User: The target is a sigma factor-like helix-turn-helix DNA-binding protein from Plesiomonas. Its site is a mostly helical, leucine-rich surface with polar residues at the edges.

Target sequence: MCDHSLISVFHKCFPALTENQAKCAYLYAKGLSSAQIAKIIGTSRQNIDKHLHASAKKMSTSLSNLRLSVPLDITLFMLQRLDKT

Starting minibinder: SELERHIEKFIRAAQIFLRRLIKDNPDDPEIVRILKKIQRVVKKLPNPSEEKFEELIKLLKEILKEVKNPRVKEAFEWMLEVAKLFKERLAQ

Predicted structure:
């Protein structure tokens, strides 16, 4: 799936994130709420909030800036990868 | 500010990408013309404004209609999303 590939791309930018943290941060940046992410993953909203907080901390940013930081980093990775053969 | 640093990262990556794309794709003058317009707007972004990002958004929508390579198209789609976020943040 395209989303699995993009989550993997984002995770490479921040390897200190766990797999669940990267997935949560990616979905949050796509505009999903913690409740929506919780339904997709099959866990509590509180657990998703914990993952998002940990992600923001590891990325040295705020939760509100996460919605900008994640798509920016994916964009930077995409642009740099296309620059190479 | 953090926003300004993010914009600077975006500018650097976009300039490299656009320069490479123009150099590697001289065969389509319509695409090259739009890319050069995008390049001109990107050069103005060190002094950012809502209006400049609105102009960039319009050009990104235009180039998305012309690009057929799916990897290049996806890159422009992400640039478009980020440009909208920058515009929104500058409006606050």
């Amino acid at each position: 799936m395209c989303d699995h590939s993009l989550i993997s791309v984002f995770h490479k930018c921040f390897p200190a994130l766990t797999e669940n943290q990267a997935k949560c941060a990616y979905l949050y940046a796509k505009g999903l709420s913690s409740a929506q992410i919780a339904k997709i993953i099959g866990t509590s909203r509180q657990n998703i909030d914990k993952h998002l907080h940990a992600s923001a901390k590891k990325m040295s940013t705020s939760l509100s800036n996460l919605r900008l930081s994640v798509p920016l980093d994916i964009t930077l990775f995409m642009l740099q990868r296309l620059d190479k053969t | 500010s953090e926003l300004e640093r993010h914009i600077e990262k975006f500018i650097r990556a976009a300039q490299i990408f656009l320069r490479r794309l123009i150099k590697d794709n001289p065969d389509d003058p319509e695409i090259v013309r739009i890319l050069k317009k995008i390049q001109r707007v990107v050069k103005k972004l060190p002094n950012p404004s809502e209006e400049k990002f609105e102009e960039l958004i319009k050009l990104l929508k235009e180039i998305l209609k012309e690009v057929k390579n799916p990897r290049v198209k996806e890159a422009f789609e992400w640039m478009l999303e980020v440009a909208k976020l920058f515009k929104e943040r500058l409006a606050q």

How do they meet?

Model: The structures, and every gain, loss or lack of change described here, are computational estimates rather than measurements. Binder helices 1 and 4 cover target Leu68, Pro71, Leu72, Leu76, Met78, Leu79 and Leu82. At one end, binder Glu2 and Arg89 hydrogen-bond to target Asn65; at the other, binder Arg20 pairs with target Asp83. Each trial mutates the incumbent, the best binder so far.

User: What happens with Lys9 to Arg, Ala14 to Ser and Trp78 to Gly?

Model: This design ranks far higher and becomes the incumbent. Arg9 keeps lysine's contact with target Leu76 and adds a salt bridge to target Asp73, while position 14 stays peripheral. Gly78 gives up tryptophan's broad packing, but its backbone hydrogen-bonds to target Thr75. Removing the bulky ring may let helix 4 settle closer, though no mutation can be credited alone.

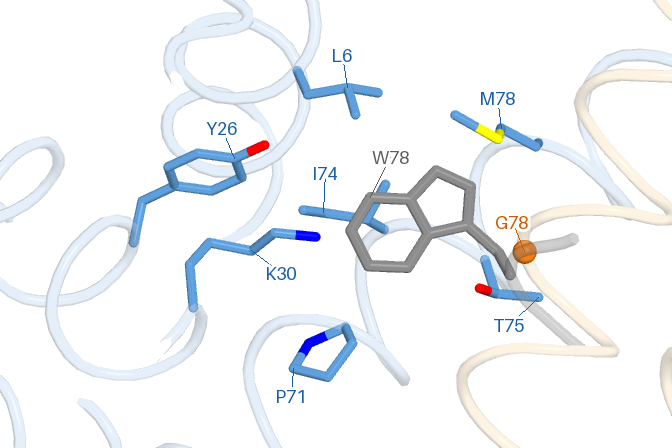
Trp78 to Gly near target Tyr26, Pro71, Thr75 and Met78, with the old side chain gray, the new residue orange and target residues blue. Each close-up shows one of several predicted models, with close polar atoms joined by dashes; the description keeps to bonds found in a majority of the models.

User: What about Glu2 to Trp, Glu74 to Met and Phe86 to Tyr?

Model: The calculation strongly disfavors them. In the incumbent, Glu2 hydrogen-bonds to target Thr61 and Asn65, Glu74 pairs with target Arg81, and Phe86 rests on target Leu68. The variant cannot be placed reliably, so lost polar bonds or a poorly accommodated hydroxyl are only possible causes.

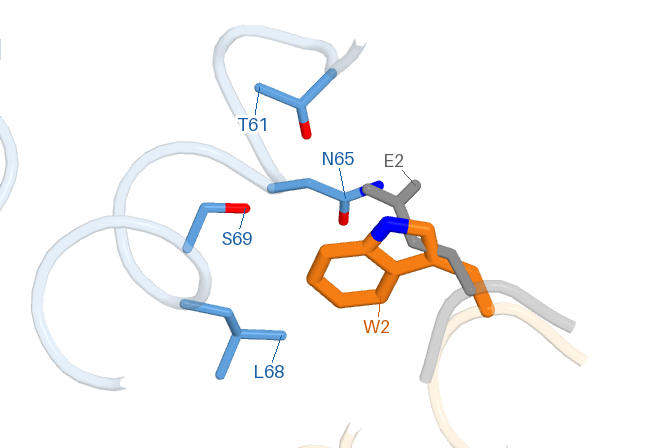
Glu2 to Trp beside target Thr61 and Asn65.

User: And Arg20 to Tyr, Leu85 to Pro and Phe86 to Met?

Model: This is expected to be a much weaker binder, with no dependable docking. Arg20 had hydrogen-bonded to target Asp83 and Thr85, while Leu85 and Phe86 covered target Leu68. Proline lacks a backbone hydrogen-bond donor and may also disrupt helix 4.

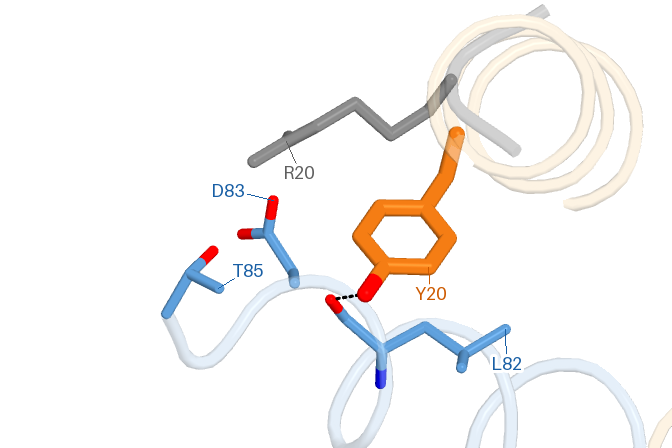
Arg20 to Tyr near target Leu82, Asp83 and Thr85.

User: How does Val82 to Gln do alone?

Model: It ranks far lower. Val82, on helix 4, sits against target Pro71 and Leu72. The new arrangement is uncertain, but this nonpolar patch probably offers little to a longer side chain whose amide needs hydrogen-bond partners.

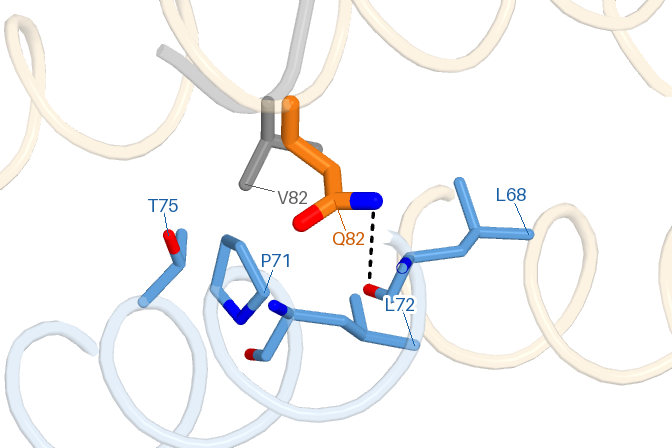
Val82 to Gln facing target Pro71 and Leu72.

User: What of Arg20 to Leu, Arg71 to Asn and Ala75 to Ile?

Model: Together they are predicted to be strongly deleterious, and the pose is unresolved. Leucine cannot supply Arg20's side-chain hydrogen bonds, and Asn71 may lose arginine's packing against target Leu82. Ala75 lies just within reach of target Met78 and Leu79, so isoleucine might crowd them.

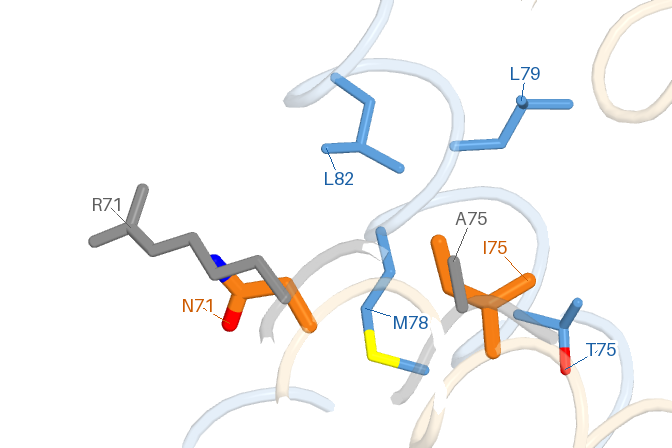
Ala75 to Ile and Arg71 to Asn near target Met78, Leu79 and Leu82.

User: Suppose the mutations are Glu2 to Thr, Phe10 to Ile and Glu81 to Asp?

Model: That trial ranks far lower, without a trustworthy complex. Shorter side chains may miss Glu2's hydrogen bonds and Glu81's salt bridge to target Lys30. Phe10 only grazes target Leu72 and Leu76, so its contacts explain little.

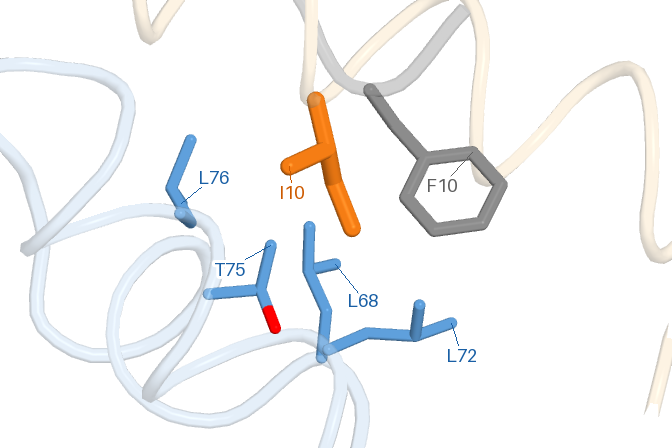
Phe10 to Ile beside target Leu72 and Leu76.

User: How about Phe10 to Leu, Phe17 to Trp and Glu74 to Gln?

Model: A much weaker binder is expected, and its placement is unclear. Phe17, on helix 1, lies against target Leu79 and Leu82, where tryptophan may be too large. Gln74 also lacks the charge that paired with target Arg81.

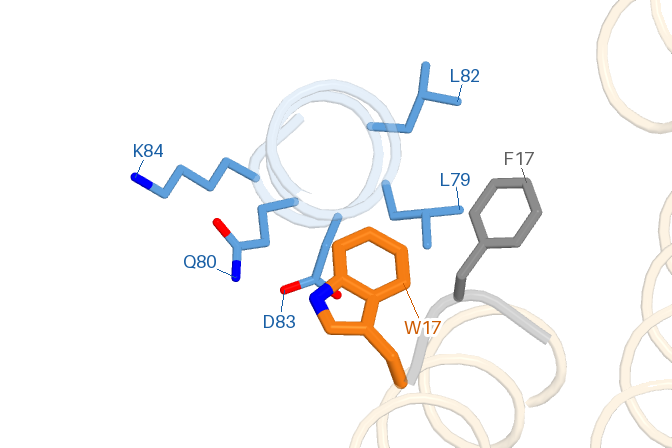
Phe17 to Trp, overlaid on the earlier design's pose, near target Leu79 and Leu82.

User: What comes of Glu2 to Pro, Ala13 to Val and Glu74 to Ala?

Model: The set is predicted to be neutral, so the incumbent stays. Pro2 loses glutamate's hydrogen bonds and Ala74 loses the salt bridge, while Val13 extends alanine's contact with target Leu79 to target Leu76 and Gln80. Either the extra packing offsets the losses, or those polar bonds matter little.

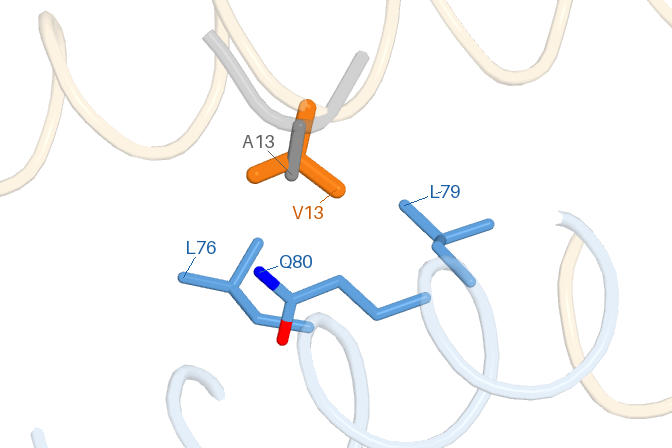
Ala13 to Val among target Leu76, Leu79 and Gln80.

User: And Gly78 to Leu?

Model: It ranks about the same, and glycine is kept. Leucine retains the backbone hydrogen bond and adds packing against target Ile74, Thr75 and Met78, but binder Glu74, Glu81 and Arg89 lose contacts. The position therefore seems to tolerate a medium-sized side chain.

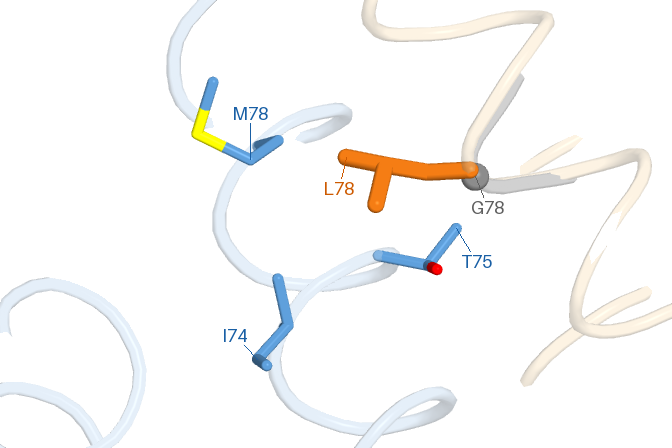
Gly78 to Leu beside target Ile74, Thr75 and Met78.

User: What does His6 to Met do?

Model: It is predicted to be beneficial and is carried forward. Histidine, on helix 1, touched target Leu68 and Leu72; methionine keeps both and also reaches target Asn65 and Ser69. Its flexible, nonpolar chain probably fits this surface better than a polar ring. Binder Glu2 gains packing too, although Arg89 loses some contacts.

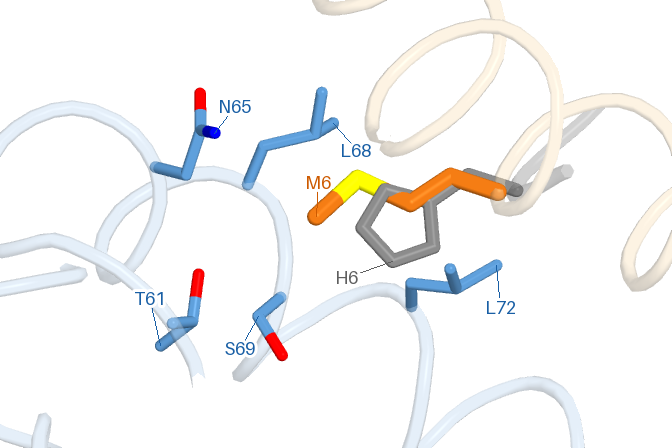
His6 to Met near target Asn65, Leu68, Ser69 and Leu72.

User: How does Asp24 to Lys fare?

Model: The ranking hardly moves, and the mutation is dropped. Aspartate had no lasting target contact, whereas lysine hydrogen-bonds to the backbone of target Thr85. At the chain's end, such a bond may be worth little against competing water.

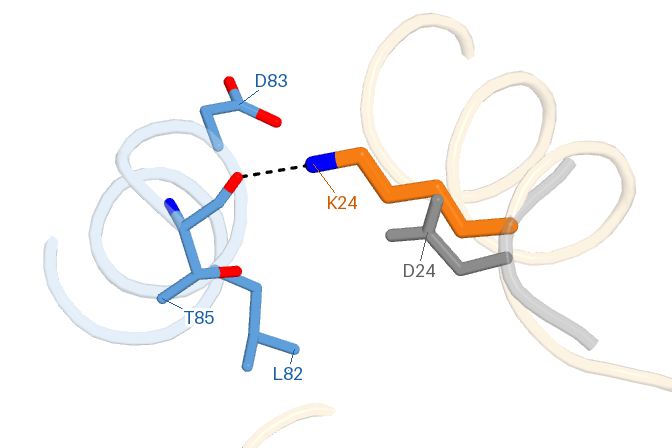
Asp24 to Lys near target Asp83 and Thr85.

User: And Lys43 to Arg?

Model: The calculation has no real preference, so lysine stays. Neither residue engages the target from helix 2, and the charge is conserved. Binder Ala13 loses its contact with target Leu79 at no apparent cost.

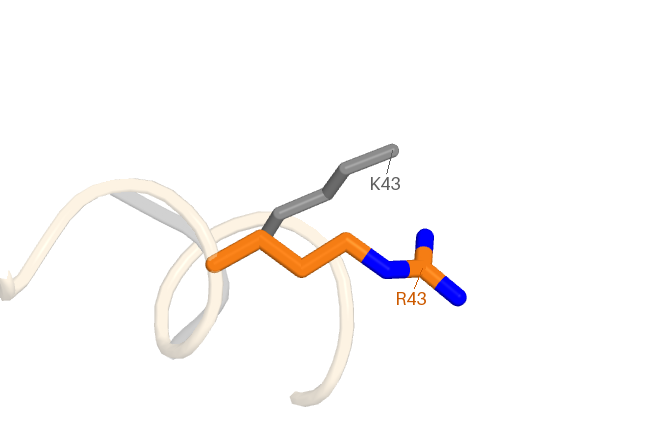
Lys43 to Arg, with no target residue close enough to draw.

User: What about Ile16 to Lys, Lys52 to Arg and Lys58 to Glu?

Model: They are predicted to be neutral and are not adopted. Lys16 preserves isoleucine's packing against target Asp83 and adds a salt bridge, with no net benefit to the set. Positions 52 and 58, on helix 3, remain outside the interface.

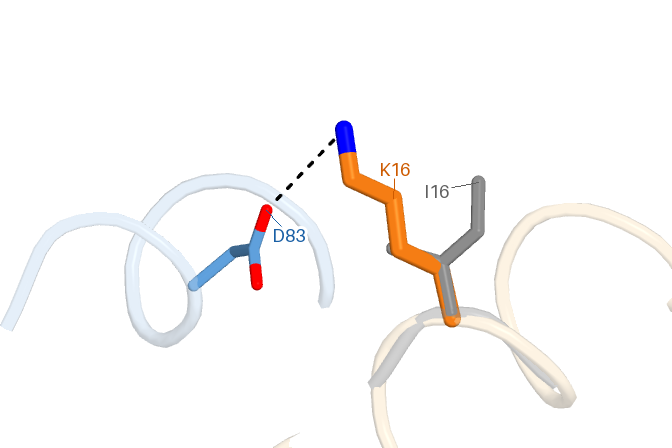
Ile16 to Lys beside target Asp83.

User: And Ile16 to Lys with Glu81 to Thr and Glu88 to Ala?

Model: This is expected to be a stronger binder, and all three mutations enter the incumbent. Lys16 now only brushes target Asp83, Thr81 trades the salt bridge with target Lys30 for a faint touch on target Pro71, and position 88 still makes no steady contact. Those changes hardly explain the gain. It may be indirect, since binder Val72 and Ala75 now pack against target Leu82 and Met78, respectively.

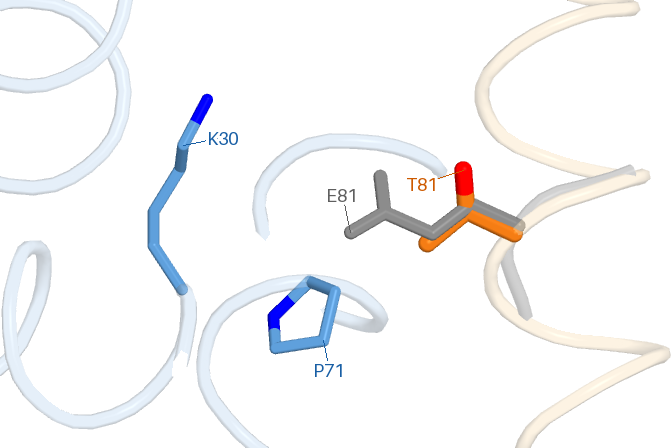
Glu81 to Thr near target Lys30 and Pro71.

User: What follows from Arg71 to Tyr, Leu85 to Asp and Phe86 to Glu?

Model: They are heavily disfavored by the calculation, which finds no convincing pose. Tyr71 removes a positive charge near target Arg81, but Leu85 and Phe86 had covered target Leu68. Burying carboxylates against that leucine would probably be costly.

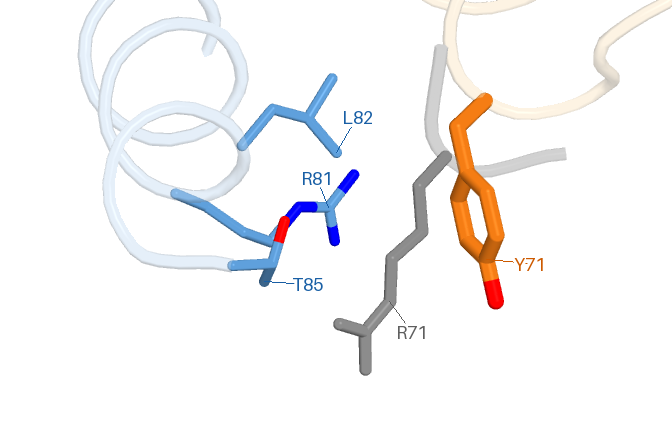
Arg71 to Tyr, overlaid on the earlier design's pose, near target Arg81 and Leu82.

User: How about Arg71 to Ala, Glu74 to Ala and Leu85 to Ile?

Model: The variant ranks lower. Ala71 gives up most of arginine's packing against target Arg81 and Leu82, and Ala74 loses target Met78 and the salt bridge. Ile85 keeps target Leu68 but loses target Pro71. Thinner coverage along helix 4 is a plausible cause.

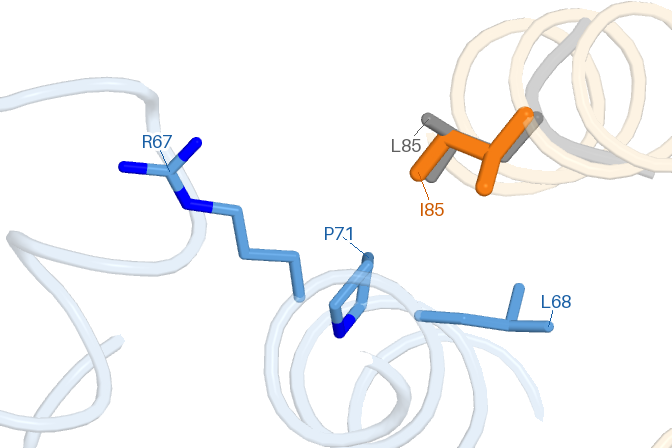
Leu85 to Ile beside target Arg67, Leu68 and Pro71.

User: What of Phe10 to Gln, Glu74 to Lys and Phe86 to Tyr?

Model: The prediction is strongly deleterious, with no reliable geometry. Gln10 puts an amide where phenylalanine now meets target Leu72, Lys74 may repel glutamate's former partner, target Arg81, and Tyr86 adds a hydroxyl near target Leu68. Any could contribute.

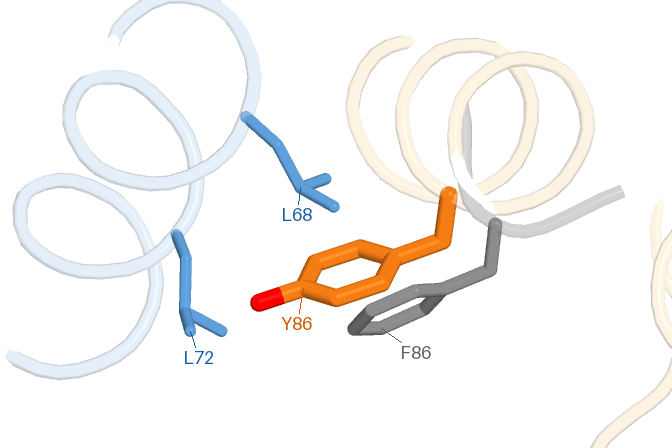
Phe86 to Tyr, overlaid on the earlier design's pose, near target Leu68 and Leu72.

User: And Arg9 to Leu, Glu74 to Met and Leu85 to Ala?

Model: This trial ranks far lower. Leu9 and Met74 preserve packing but forfeit the salt bridges to target Asp73 and Arg81. Ala85 scarcely reaches target Leu68 and leaves target Pro71. Lost charge pairing and lost nonpolar coverage may both count.

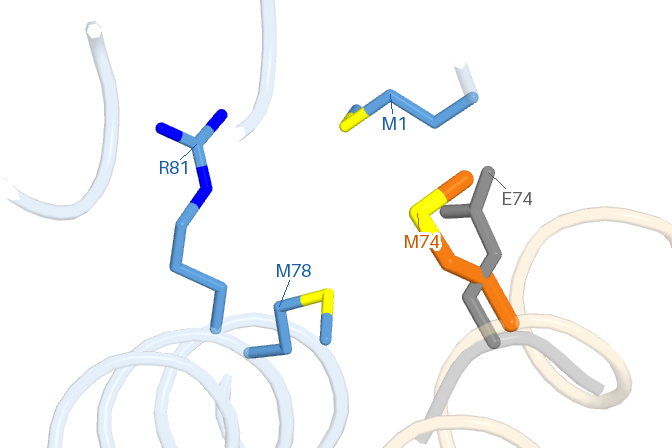
Glu74 to Met among target Met1, Met78 and Arg81.

User: What happens with Lys16 to Glu, Phe17 to Gln and Phe86 to Tyr?

Model: The result is expected to be a much weaker binder. The pose shifts, Glu16 loses lysine's light touch on target Asp83, and binder Arg20 loses its bonds to the target backbone. Gln17 still meets target Leu79 and Leu82, and Tyr86 target Leu68, but these more polar groups probably suit leucines less well.

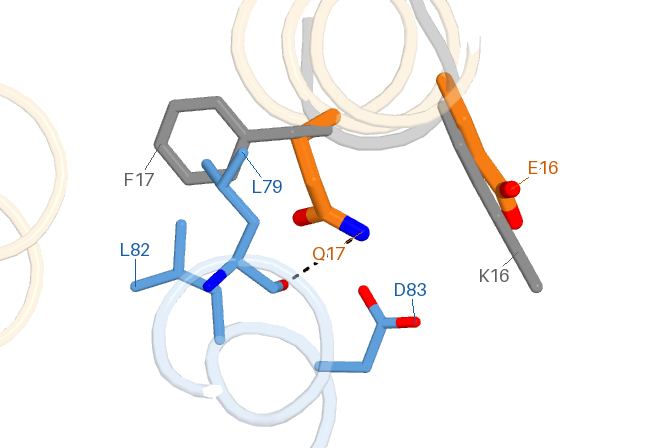
Phe17 to Gln and Lys16 to Glu near target Leu79, Leu82 and Asp83.

User: Which design is best overall?

Model: The incumbent carrying His6 to Met, Lys9 to Arg, Ala14 to Ser, Ile16 to Lys, Trp78 to Gly, Glu81 to Thr and Glu88 to Ala. It ranks far higher than the start, and its interface is predicted with confidence.

Final sequence: SELERMIERFIRASQKFLRRLIKDNPDDPEIVRILKKIQRVVKKLPNPSEEKFEELIKLLKEILKEVKNPRVKEAFEGMLTVAKLFKARLAQ

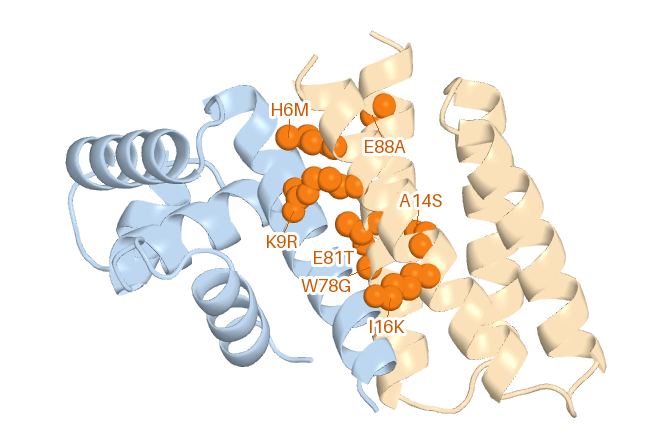
The whole final complex, with the target pale blue, the binder pale orange and side chains that differ from the start as orange spheres.

User: What does this target want from a binder?

Model: The predictions favor nonpolar coverage of its leucines. Binder Met6, Phe10, Val82, Leu85 and Phe86 cover the patch formed by target Leu68, Pro71 and Leu72, while binder Ala13, Phe17, Val72 and Met79 cover target Leu79 and Leu82. Single mutations give the clearest evidence: methionine over histidine at binder position 6, and valine over glutamine at 82. At binder position 78, glycine and leucine fare alike, while tryptophan may be too bulky.

Around that core, the favored design pairs Arg9 with target Asp73 and Glu74 with target Arg81, and binder Glu2, Arg20 and Arg89 supply hydrogen bonds. Glu2 and Glu74 can be replaced in at least one combination, and extra polar bonds at the rim bring no clear gain.

The predictions argue against polar or charged groups on the leucine surface, and against proline or alanine at binder position 85. Every variant replacing binder Phe86 ranks far lower, so keeping it is prudent, though the evidence at both positions comes only from combined mutations.